We began with a helical minibinder of 91 residues, set against the archaeal HTH-type transcriptional regulator Ptr2.

Here is the target sequence we used: MIDEKDLKILEILRENARIPLTDIAEKLGVSESMIRKRVKSLENEGVIKRYTVVVDPAKLGYNSVSFVGLDVEPTHFLDVAIKMTEFPEVKFVATSTGDHMIMTEIWLKDGRALGSFIAEKIGGLEGVQRVCPAVIMEKLKDSCG

And here is the starting design: SERVILQEFLSLQLRAVRKLPAYFEQAKRFTAEFVEIMEKGDLKGLRSLKRRANAAVKAQAEKAGKMEVFREFKAGLAEIVEKLEREIRSQ

Backbone model:
């Protein structure tokens, strides 16, 4: 059972996972030993799934960061959804009840690479009915994960 | 709406397949059946699909030692089937 202290620990870690446990303990008015025990429990229970970093794609040479929505014939949905998770360029894949059945985020070198990826990689997938790219101009908040 | 119901079913199937890869081929067949059931309003077929899909996922979950996956699937499928039954009967 996740309690209020666990939620506060998670909030702090989501903002900065490199924060020392002693700083978390000070913020919450509890011992470092309690924080360490709670964090380990959250990890063991799978509430904390993993630790990762949030990067600036442009500084890594990714100058085309796009949302790409896919409309897929339902009988090919499972094949397409799974295949999309296998491309390293595809950083996010989700199923959706909105305008598109599959929503993705794709990181590529530039717009030419995006066009080629859509035409060659996605276009080769059976059952894809429509591909709707939207180049991301700026991410104002990037804390999902 | 039927579009939302379909998306819920597809998402349920995808969650099961990702945790139980051996279910994948059966999931594809059940998906094709679900689409046909929706198009024809086939209430008897829907009840048959519910039973057969639950049995298939249960069998794979038992083999994999992941019975929690089956319990989640069963609950989700029950909700989806109930929604579709209401949609079909309202037409």
């Amino acid at each position: 059972m996740i309690d209020e202290k666990d939620l506060k620990i998670l909030e702090i870690l989501r903002e900065n996972a490199r924060i020392p446990l002693t700083d978390i303990a000070e913020k919450l008015g509890v011992s470092e030993s309690m924080i360490r025990k709670r964090v380990k429990s959250l990890e063991n229970e799978g509430v904390i799934k993993r630790y990762t970093v949030v990067v600036d794609p442009a500084k890594l040479g990714y100058n085309s960061v796009s949302f790409v929505g896919l409309d897929v014939e339902p009988t090919h949905f499972l094949d397409v959804a799974i295949k999309m998770t296998e491309f390293p360029e595809v950083k996010f894949v989700a199923t959706s009840t909105g305008d598109h059945m599959i929503m993705t985020e794709i990181w590529l070198k530039d717009g030419r690479a995006l066009g080629s990826f859509i035409a060659e990689k996605i276009g080769g997938l059976e059952g894809v009915q429509r591909v709707c790219p939207a180049v991301i101009m700026e991410k104002l908040k990037d804390s999902c994960g | 709406s039927e579009r939302v119901i379909l998306q819920e079913f597809l998402s349920l199937q995808l969650r099961a397949v990702r945790k139980l890869p051996a279910y994948f081929e059966q999931a594809k067949r059940f998906t094709a059946e679900f689409v046909e059931i929706m198009e024809k309003g086939d209430l008897k077929g829907l009840r048959s699909l519910k039973r057969r899909a639950n049995a298939a996922v249960k069998a794979q979950a038992e083999k994999a030692g992941k019975m929690e996956v089956f319990r989640e699937f069963k609950a989700g499928l029950a909700e989806i089937v109930e929604k579709l039954e209401r949609e079909i009967r309202s037409q």

The structures were all modeled rather than measured, so please take every effect on binding as a prediction.

The binder lay against the target with its first two helices. On helix 1, Arg3 and Gln7 hydrogen-bonded to the backbone of a target loop, at Gly98 and Ser96 respectively, and Ser11 bonded to Thr95 on the adjoining target strand. The binder's Leu6, Leu10, Gln13 and Leu14 covered a hydrophobic, helical patch of the target made of Pro74, Phe77, Leu78, Ala81 and Ile82. From binder helix 2, Phe24 and Val35 leaned on that same patch, while Lys28 formed a salt bridge with the target's Asp79.

Each mutant was built from, and compared with, the best design up to that point, which I'll call the baseline.

## Mutant 1: S11E, F24W, A32G

Together, S11E, F24W and A32G were a large predicted loss for binding. In the baseline, Ser11 bonded to the target's Thr95, Phe24 rested against its Leu78, Asp79 and Ile82, and Ala32 grazed its Thr75. The mutant could not be placed reliably on the target. A new charge, a bigger ring or a helix-loosening glycine could each have been responsible.

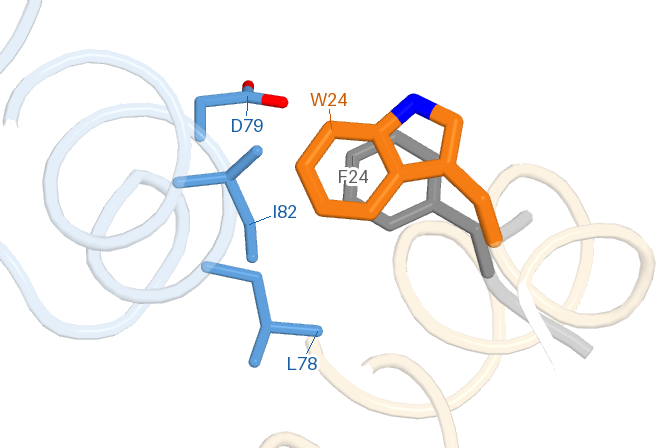
F24W beside target Leu78, Asp79 and Ile82, with the old side chain in gray, the new one in orange and the target's residues in blue. The close-ups each come from a single predicted structure, whose polar contacts are dashed; only those that persist from model to model count as bonds in the text.

## Mutant 2: L10E

L10E, compared with the baseline, was predicted to reduce affinity for the target. Leu10, on binder helix 1, had sat against the target's Phe77, and with glutamate there, no dependable binding arrangement emerged. Presumably a carboxylate was costly to pull out of water and press against a nonpolar ring.

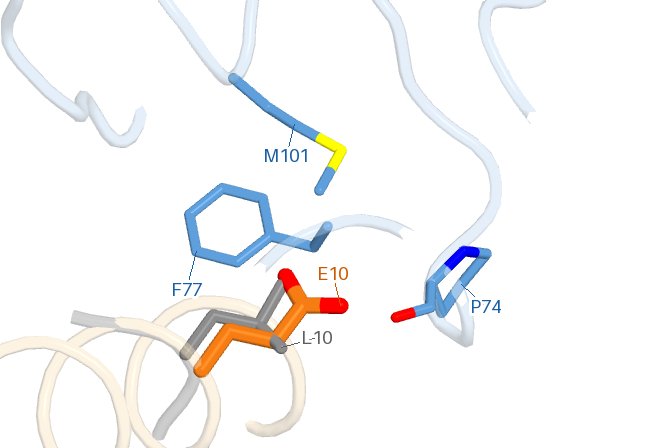
L10E with target Pro74, Phe77 and Met101.

## Mutant 3: K28H

For K28H, the computed result was a loss of binding relative to the baseline. On binder helix 2, the lysine's salt bridge to target Asp79 gave way to a hydrogen bond from histidine to the backbone of target Thr75. Histidine is shorter and mostly uncharged, and its new bond apparently did not make up for leaving the aspartate without its partner.

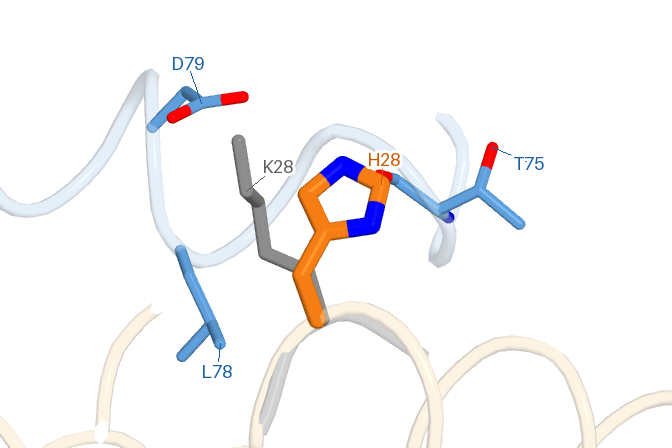
K28H with target Thr75, Leu78 and Asp79.

## Mutant 4: R3M, L10R, K28R

When R3M, L10R and K28R were introduced, the modeled complex was much weaker. The original side chains had engaged the target's Gly98, Phe77 and Asp79, respectively, but the mutant's placement was too uncertain to read contacts from. I would suspect the charge at binder position 10, given the glutamate result, though arginine was not tested there alone.

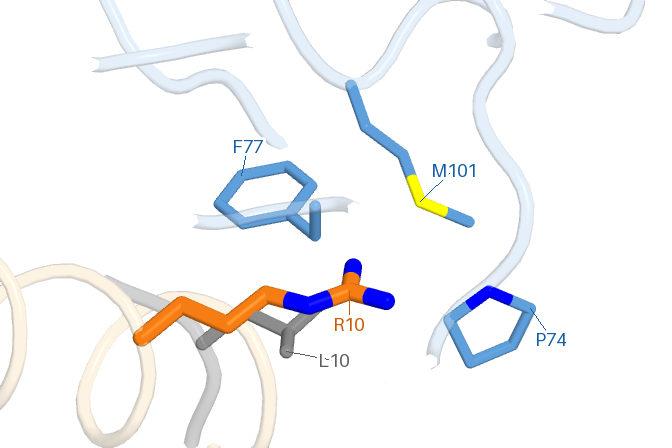
L10R near target Pro74, Phe77 and Met101.

## Mutant 5: L10I

Per the model, L10I severely impaired recognition of the target. Leucine had fitted against the target's Phe77, yet its isomer left the binder with no trustworthy position. Isoleucine is just as greasy, but branches closer to the backbone, which suggests that shape mattered here as well as hydrophobicity. Our baseline was still the starting design.

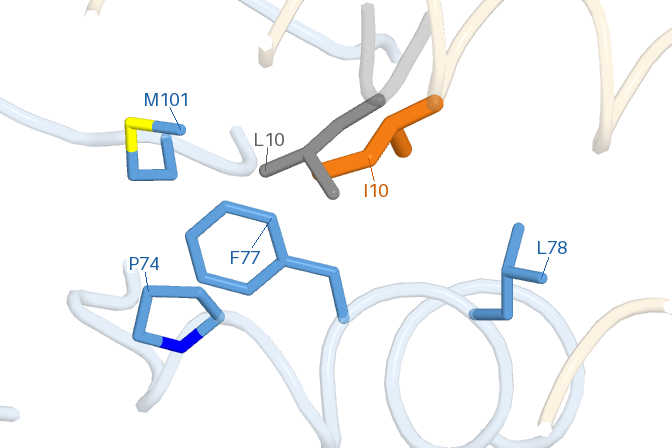
L10I among target Pro74, Phe77, Leu78 and Met101.

## Mutant 6: S11T

S11T was a predicted gain for binding. Threonine kept serine's hydrogen bond to the target's Thr95 while adding a methyl group. A helical turn away, the binder's Gln7 settled against target Ser96 and gained a hydrogen bond to the backbone of target Met101, although binder Leu14 lost touch with target Phe77. The methyl may have seated helix 1 better against the loop. This mutant became the baseline.

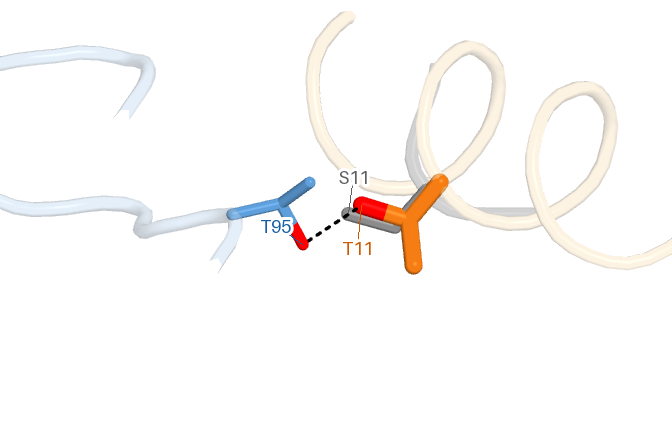
S11T next to target Thr95.

## Mutant 7: L6W, Q7W, L10F

The combination of L6W, Q7W and L10F was predicted to reduce affinity sharply. On helix 1, Leu6 had touched the target's Pro74, Gln7 had bonded to the backbone of its Ser96 and Met101, and Leu10 had met its Phe77. No credible arrangement of the complex remained. So much aromatic bulk probably crowded the interface, but I can't single out one ring.

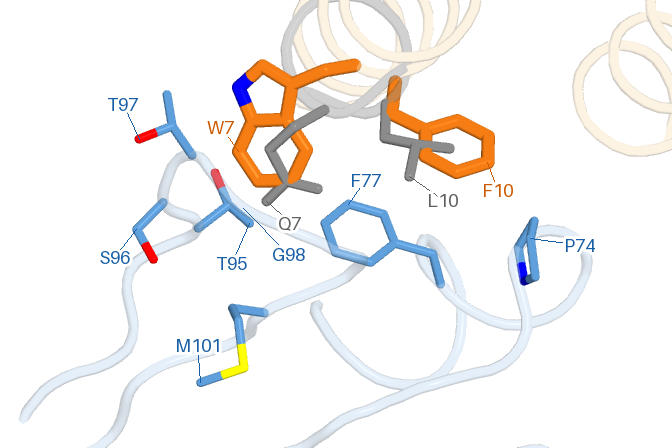
Q7W and L10F with target Pro74, Phe77, Thr95 through Gly98, and Met101.

## Mutant 8: L14F

When we looked at L14F, predicted binding fell below the baseline. On helix 1, phenylalanine touched the same target residues as leucine had, namely Leu78, Ala81 and Ile82, so the contacts don't explain the loss. Perhaps a rigid, flat ring followed that surface less closely.

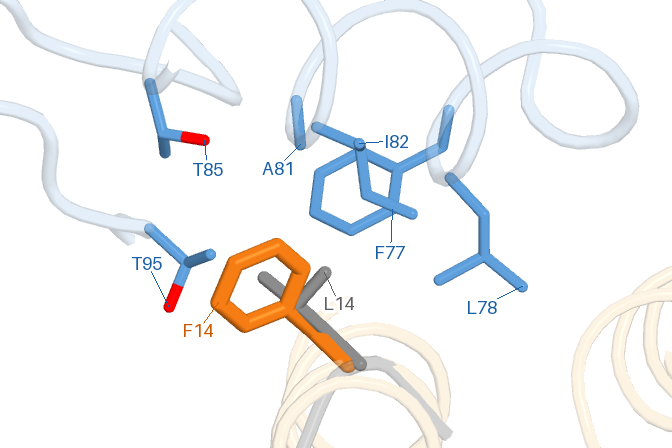
L14F with surrounding target residues, including Phe77, Leu78, Ala81 and Ile82.

## Mutant 9: Q7N

With Q7N, the complex was computed to be weaker. Glutamine had hydrogen-bonded to the target backbone at Ser96 and Met101 and lain along Thr97, whereas asparagine only skimmed those residues. It offered the same amide on a side chain one carbon shorter, so the likely problem was reach.

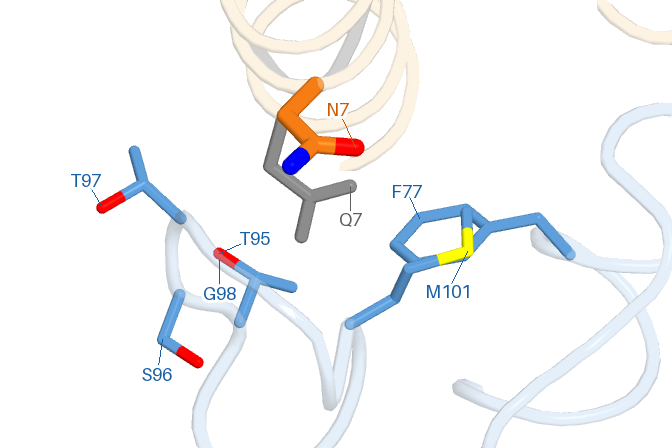
Q7N with target Phe77, Thr95 through Gly98, and Met101.

## Mutant 10: Q13N

According to the model, Q13N probably left recognition of the target intact. The shorter side chain on helix 1 largely withdrew from the target's Leu78, while binder Leu14 and Val35 picked up contacts with target Phe77 and Pro74, respectively. Either these changes offset each other or the glutamine had contributed little. The substitution was not kept.

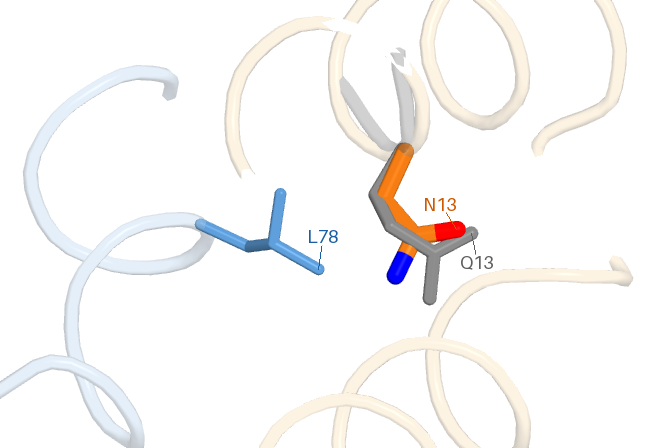
Q13N beside target Leu78.

## Mutant 11: R3L, F24Y, K28R

R3L, F24Y and K28R amounted to a heavy loss for predicted binding. Arg3 had hydrogen-bonded to the target backbone at Thr97 and Gly98, and leucine found no lasting contact in its place. On helix 2, Tyr24 bonded to target Asp79 and kept Ile82 but gave up Leu78, while Arg28 preserved the salt bridge. Extra packing elsewhere, against target Pro74 and Phe77, did not rescue the mutant. Losing the loop bonds is a plausible cause, though R3L was never tried alone.

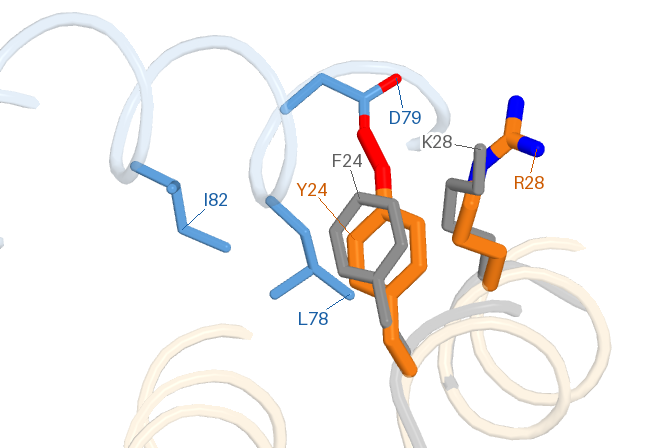
F24Y and K28R with target Leu78, Asp79 and Ile82.

## Mutant 12: T11K

Set against the baseline, T11K was expected to lower affinity greatly. The hydrogen bond to target Thr95 disappeared, and lysine found no stable partner. The binder's Gln7 also lost its bonds to the backbone of target Ser96 and Met101. Here again, a change at binder position 11 was felt a turn away, as though a small hydroxyl-bearing residue helped hold that stretch of helix in place.

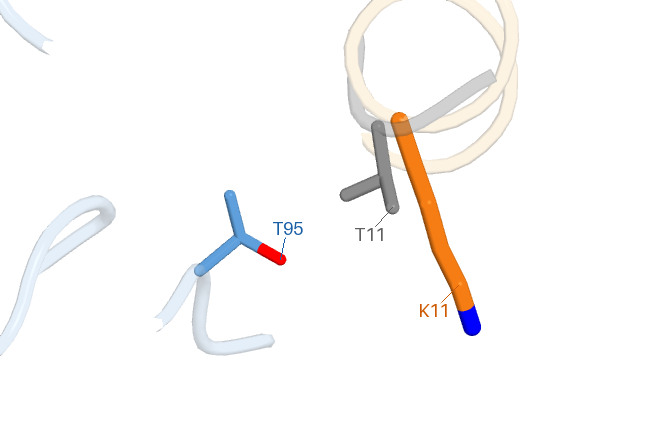
T11K near target Thr95.

## Mutant 13: Q7R, R29A, M38Q

For Q7R, R29A and M38Q, the binding prediction was rough parity with the baseline. Arg7 still bonded to the target backbone, now at Ser96 and Gly98, and lay against target Thr97 and Met101. Unlike asparagine, it seemed long enough for the job. Binder positions 29 and 38, on helix 2, had no consistent contact before or after. Some hydrophobic packing appeared elsewhere, but the baseline stayed as it was, carrying only S11T.

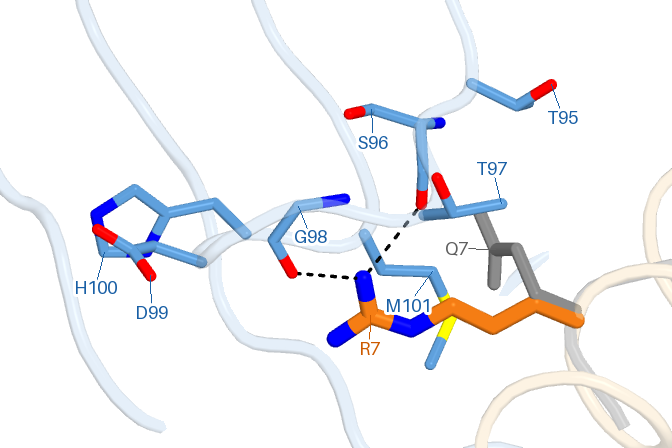
Q7R along the target stretch from Thr95 to Met101.

## Mutant 14: F24Y, E39K, E62R

Once F24Y, E39K and E62R went in, the modeled complex was tighter. Tyrosine stayed against the target's Ile82, let go of its Leu78, and hydrogen-bonded to its Asp79, which lost the salt bridge to binder Lys28. The binder's Leu14 and Val35 also gained contacts with target Phe77 and Pro74.

Binder positions 39 and 62, on helices 2 and 3, made no sustained contact with the target, so it's tempting to credit the tyrosine. But charge reversals can act at a distance or on the fold, and F24Y had also been part of mutant 11. All three substitutions entered the baseline, with their separate effects unresolved.

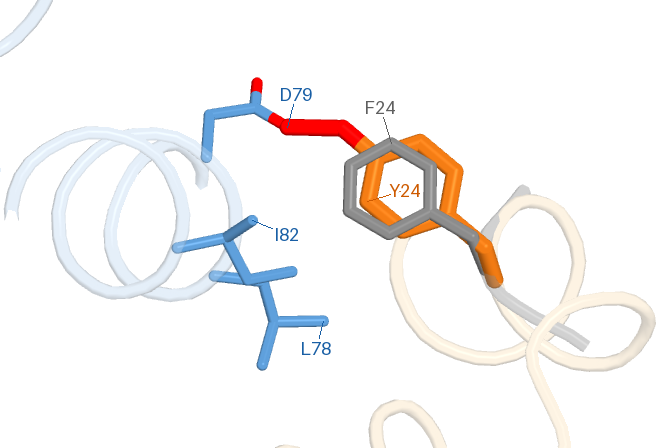
F24Y facing target Leu78, Asp79 and Ile82.

## Mutant 15: L10Q, T11S, R29P

In the model, L10Q, T11S and R29P badly impaired recognition of the target. Gln10 stayed against target Phe77, but traded leucine's packing against target Pro74 for a backbone hydrogen bond. Ser11 kept the bond to target Thr95, yet binder Gln7 lost the very contacts it had gained with threonine. Pro29, like the arginine before it, did not engage the target, though proline could have distorted helix 2. Any of these might have contributed.

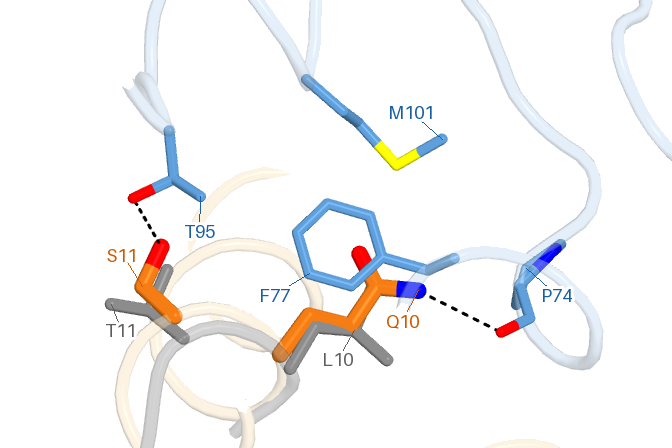
L10Q and T11S with target Pro74, Phe77, Thr95 and Met101.

## Mutant 16: T31I

T31I came out as a gain for predicted binding. Thr31, on binder helix 2, had only brushed the target's Pro74 and Thr75, whereas isoleucine nestled against its Pro74 and Leu78. A larger, nonpolar side chain seems to have filled unused room over the hydrophobic patch, outweighing the loss of binder Arg3's bond to the backbone of target Thr97. T31I joined the baseline.

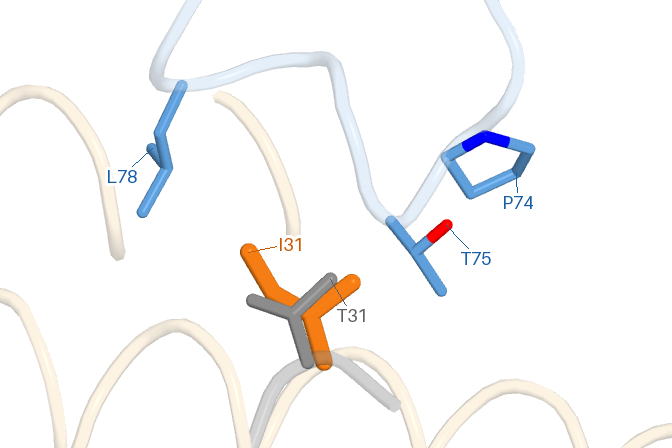
T31I with target Pro74, Thr75 and Leu78.

## Mutant 17: L14Y

L14Y was predicted to reduce affinity relative to that baseline. Leucine had spanned the target's Phe77, Leu78, Ala81 and Ile82, while tyrosine retained only Leu78 and Ala81. A contact gained between binder Leu6 and target Pro74 did not compensate. Taken with L14F, this suggested that the site suited an aliphatic side chain better than a ring.

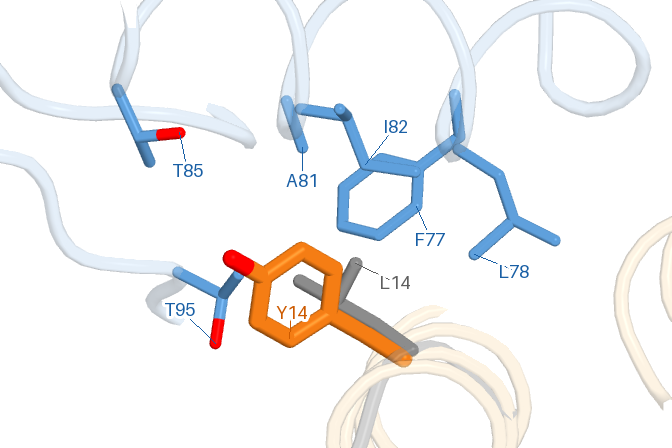
L14Y amid target residues including Phe77, Leu78, Ala81 and Ile82.

## Mutant 18: V4N, L10Y, V17M

For V4N, L10Y and V17M, the computed result was a steep drop in binding from the baseline. Yet each of these helix 1 positions gained contact. Asn4 and Met17 pressed against target Thr97 and Ile82, respectively, which the valines had scarcely reached, and Tyr10 added target Met101 to Pro74 and Phe77. Binder Leu14 did lose target Phe77, perhaps because the tyrosine crowded it, but the contacts hardly account for so large an effect. None of these substitutions was kept.

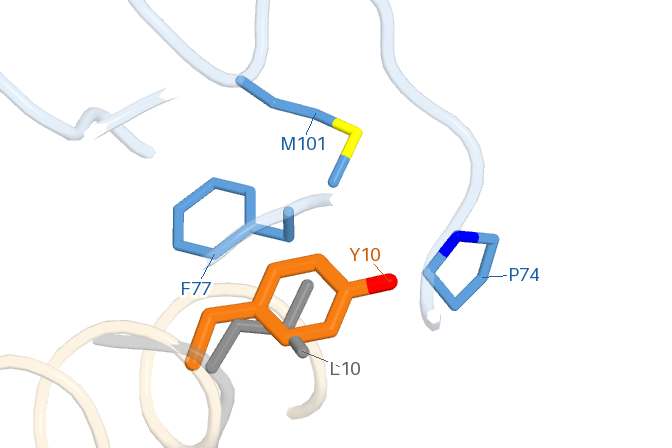
L10Y beside target Pro74, Phe77 and Met101.

## What Ptr2 asked of a binder

The best design overall was mutant 16, carrying S11T, F24Y, T31I, E39K and E62R. It was predicted to bind far better than the starting design, and its interface was modeled with confidence.

Here is its sequence: SERVILQEFLTLQLRAVRKLPAYYEQAKRFIAEFVEIMKKGDLKGLRSLKRRANAAVKAQARKAGKMEVFREFKAGLAEIVEKLEREIRSQ

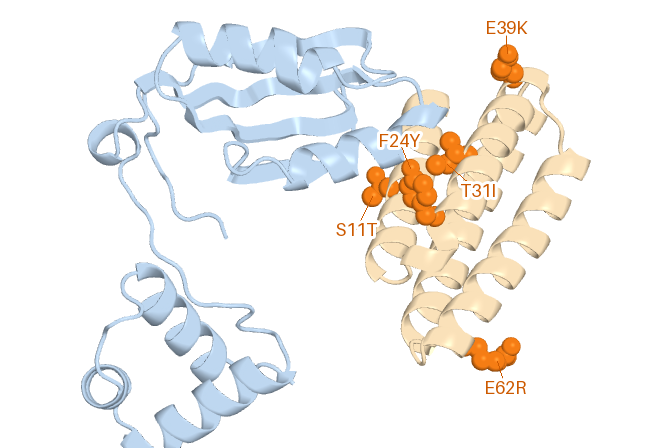
The whole final complex, with the target in pale blue, the binder in pale orange and the side chains that differ from the start as orange spheres.

So what should you take away? First, the predictions favored well-fitted aliphatic side chains over the target's hydrophobic patch. The binder's Leu10 covered target Pro74 and Phe77, and its Leu14 covered target Phe77, Leu78, Ala81 and Ile82. From helix 2, its Ile31 and Val35 closed over target Pro74, with the isoleucine also reaching target Leu78.

Second, they favored polar groups of suitable length around that patch. Binder position 7 appeared to need enough reach to bond to the target's loop backbone, which glutamine had, as did arginine in a combined mutant. Position 11 did best with threonine facing target Thr95. Tyrosine at position 24 gave target Asp79 a hydrogen-bond partner, although its predicted gain came only alongside E39K and E62R.

Finally, the predictions argued against rings at binder position 14, asparagine at 7, lysine at 11 and histidine at 28. Replacing the binder's Arg3 also went with losses, though only in combinations. Above all, they favored leaving its Leu10 alone: every mutant that changed it was predicted to bind more weakly, even when the replacement was as similar as isoleucine.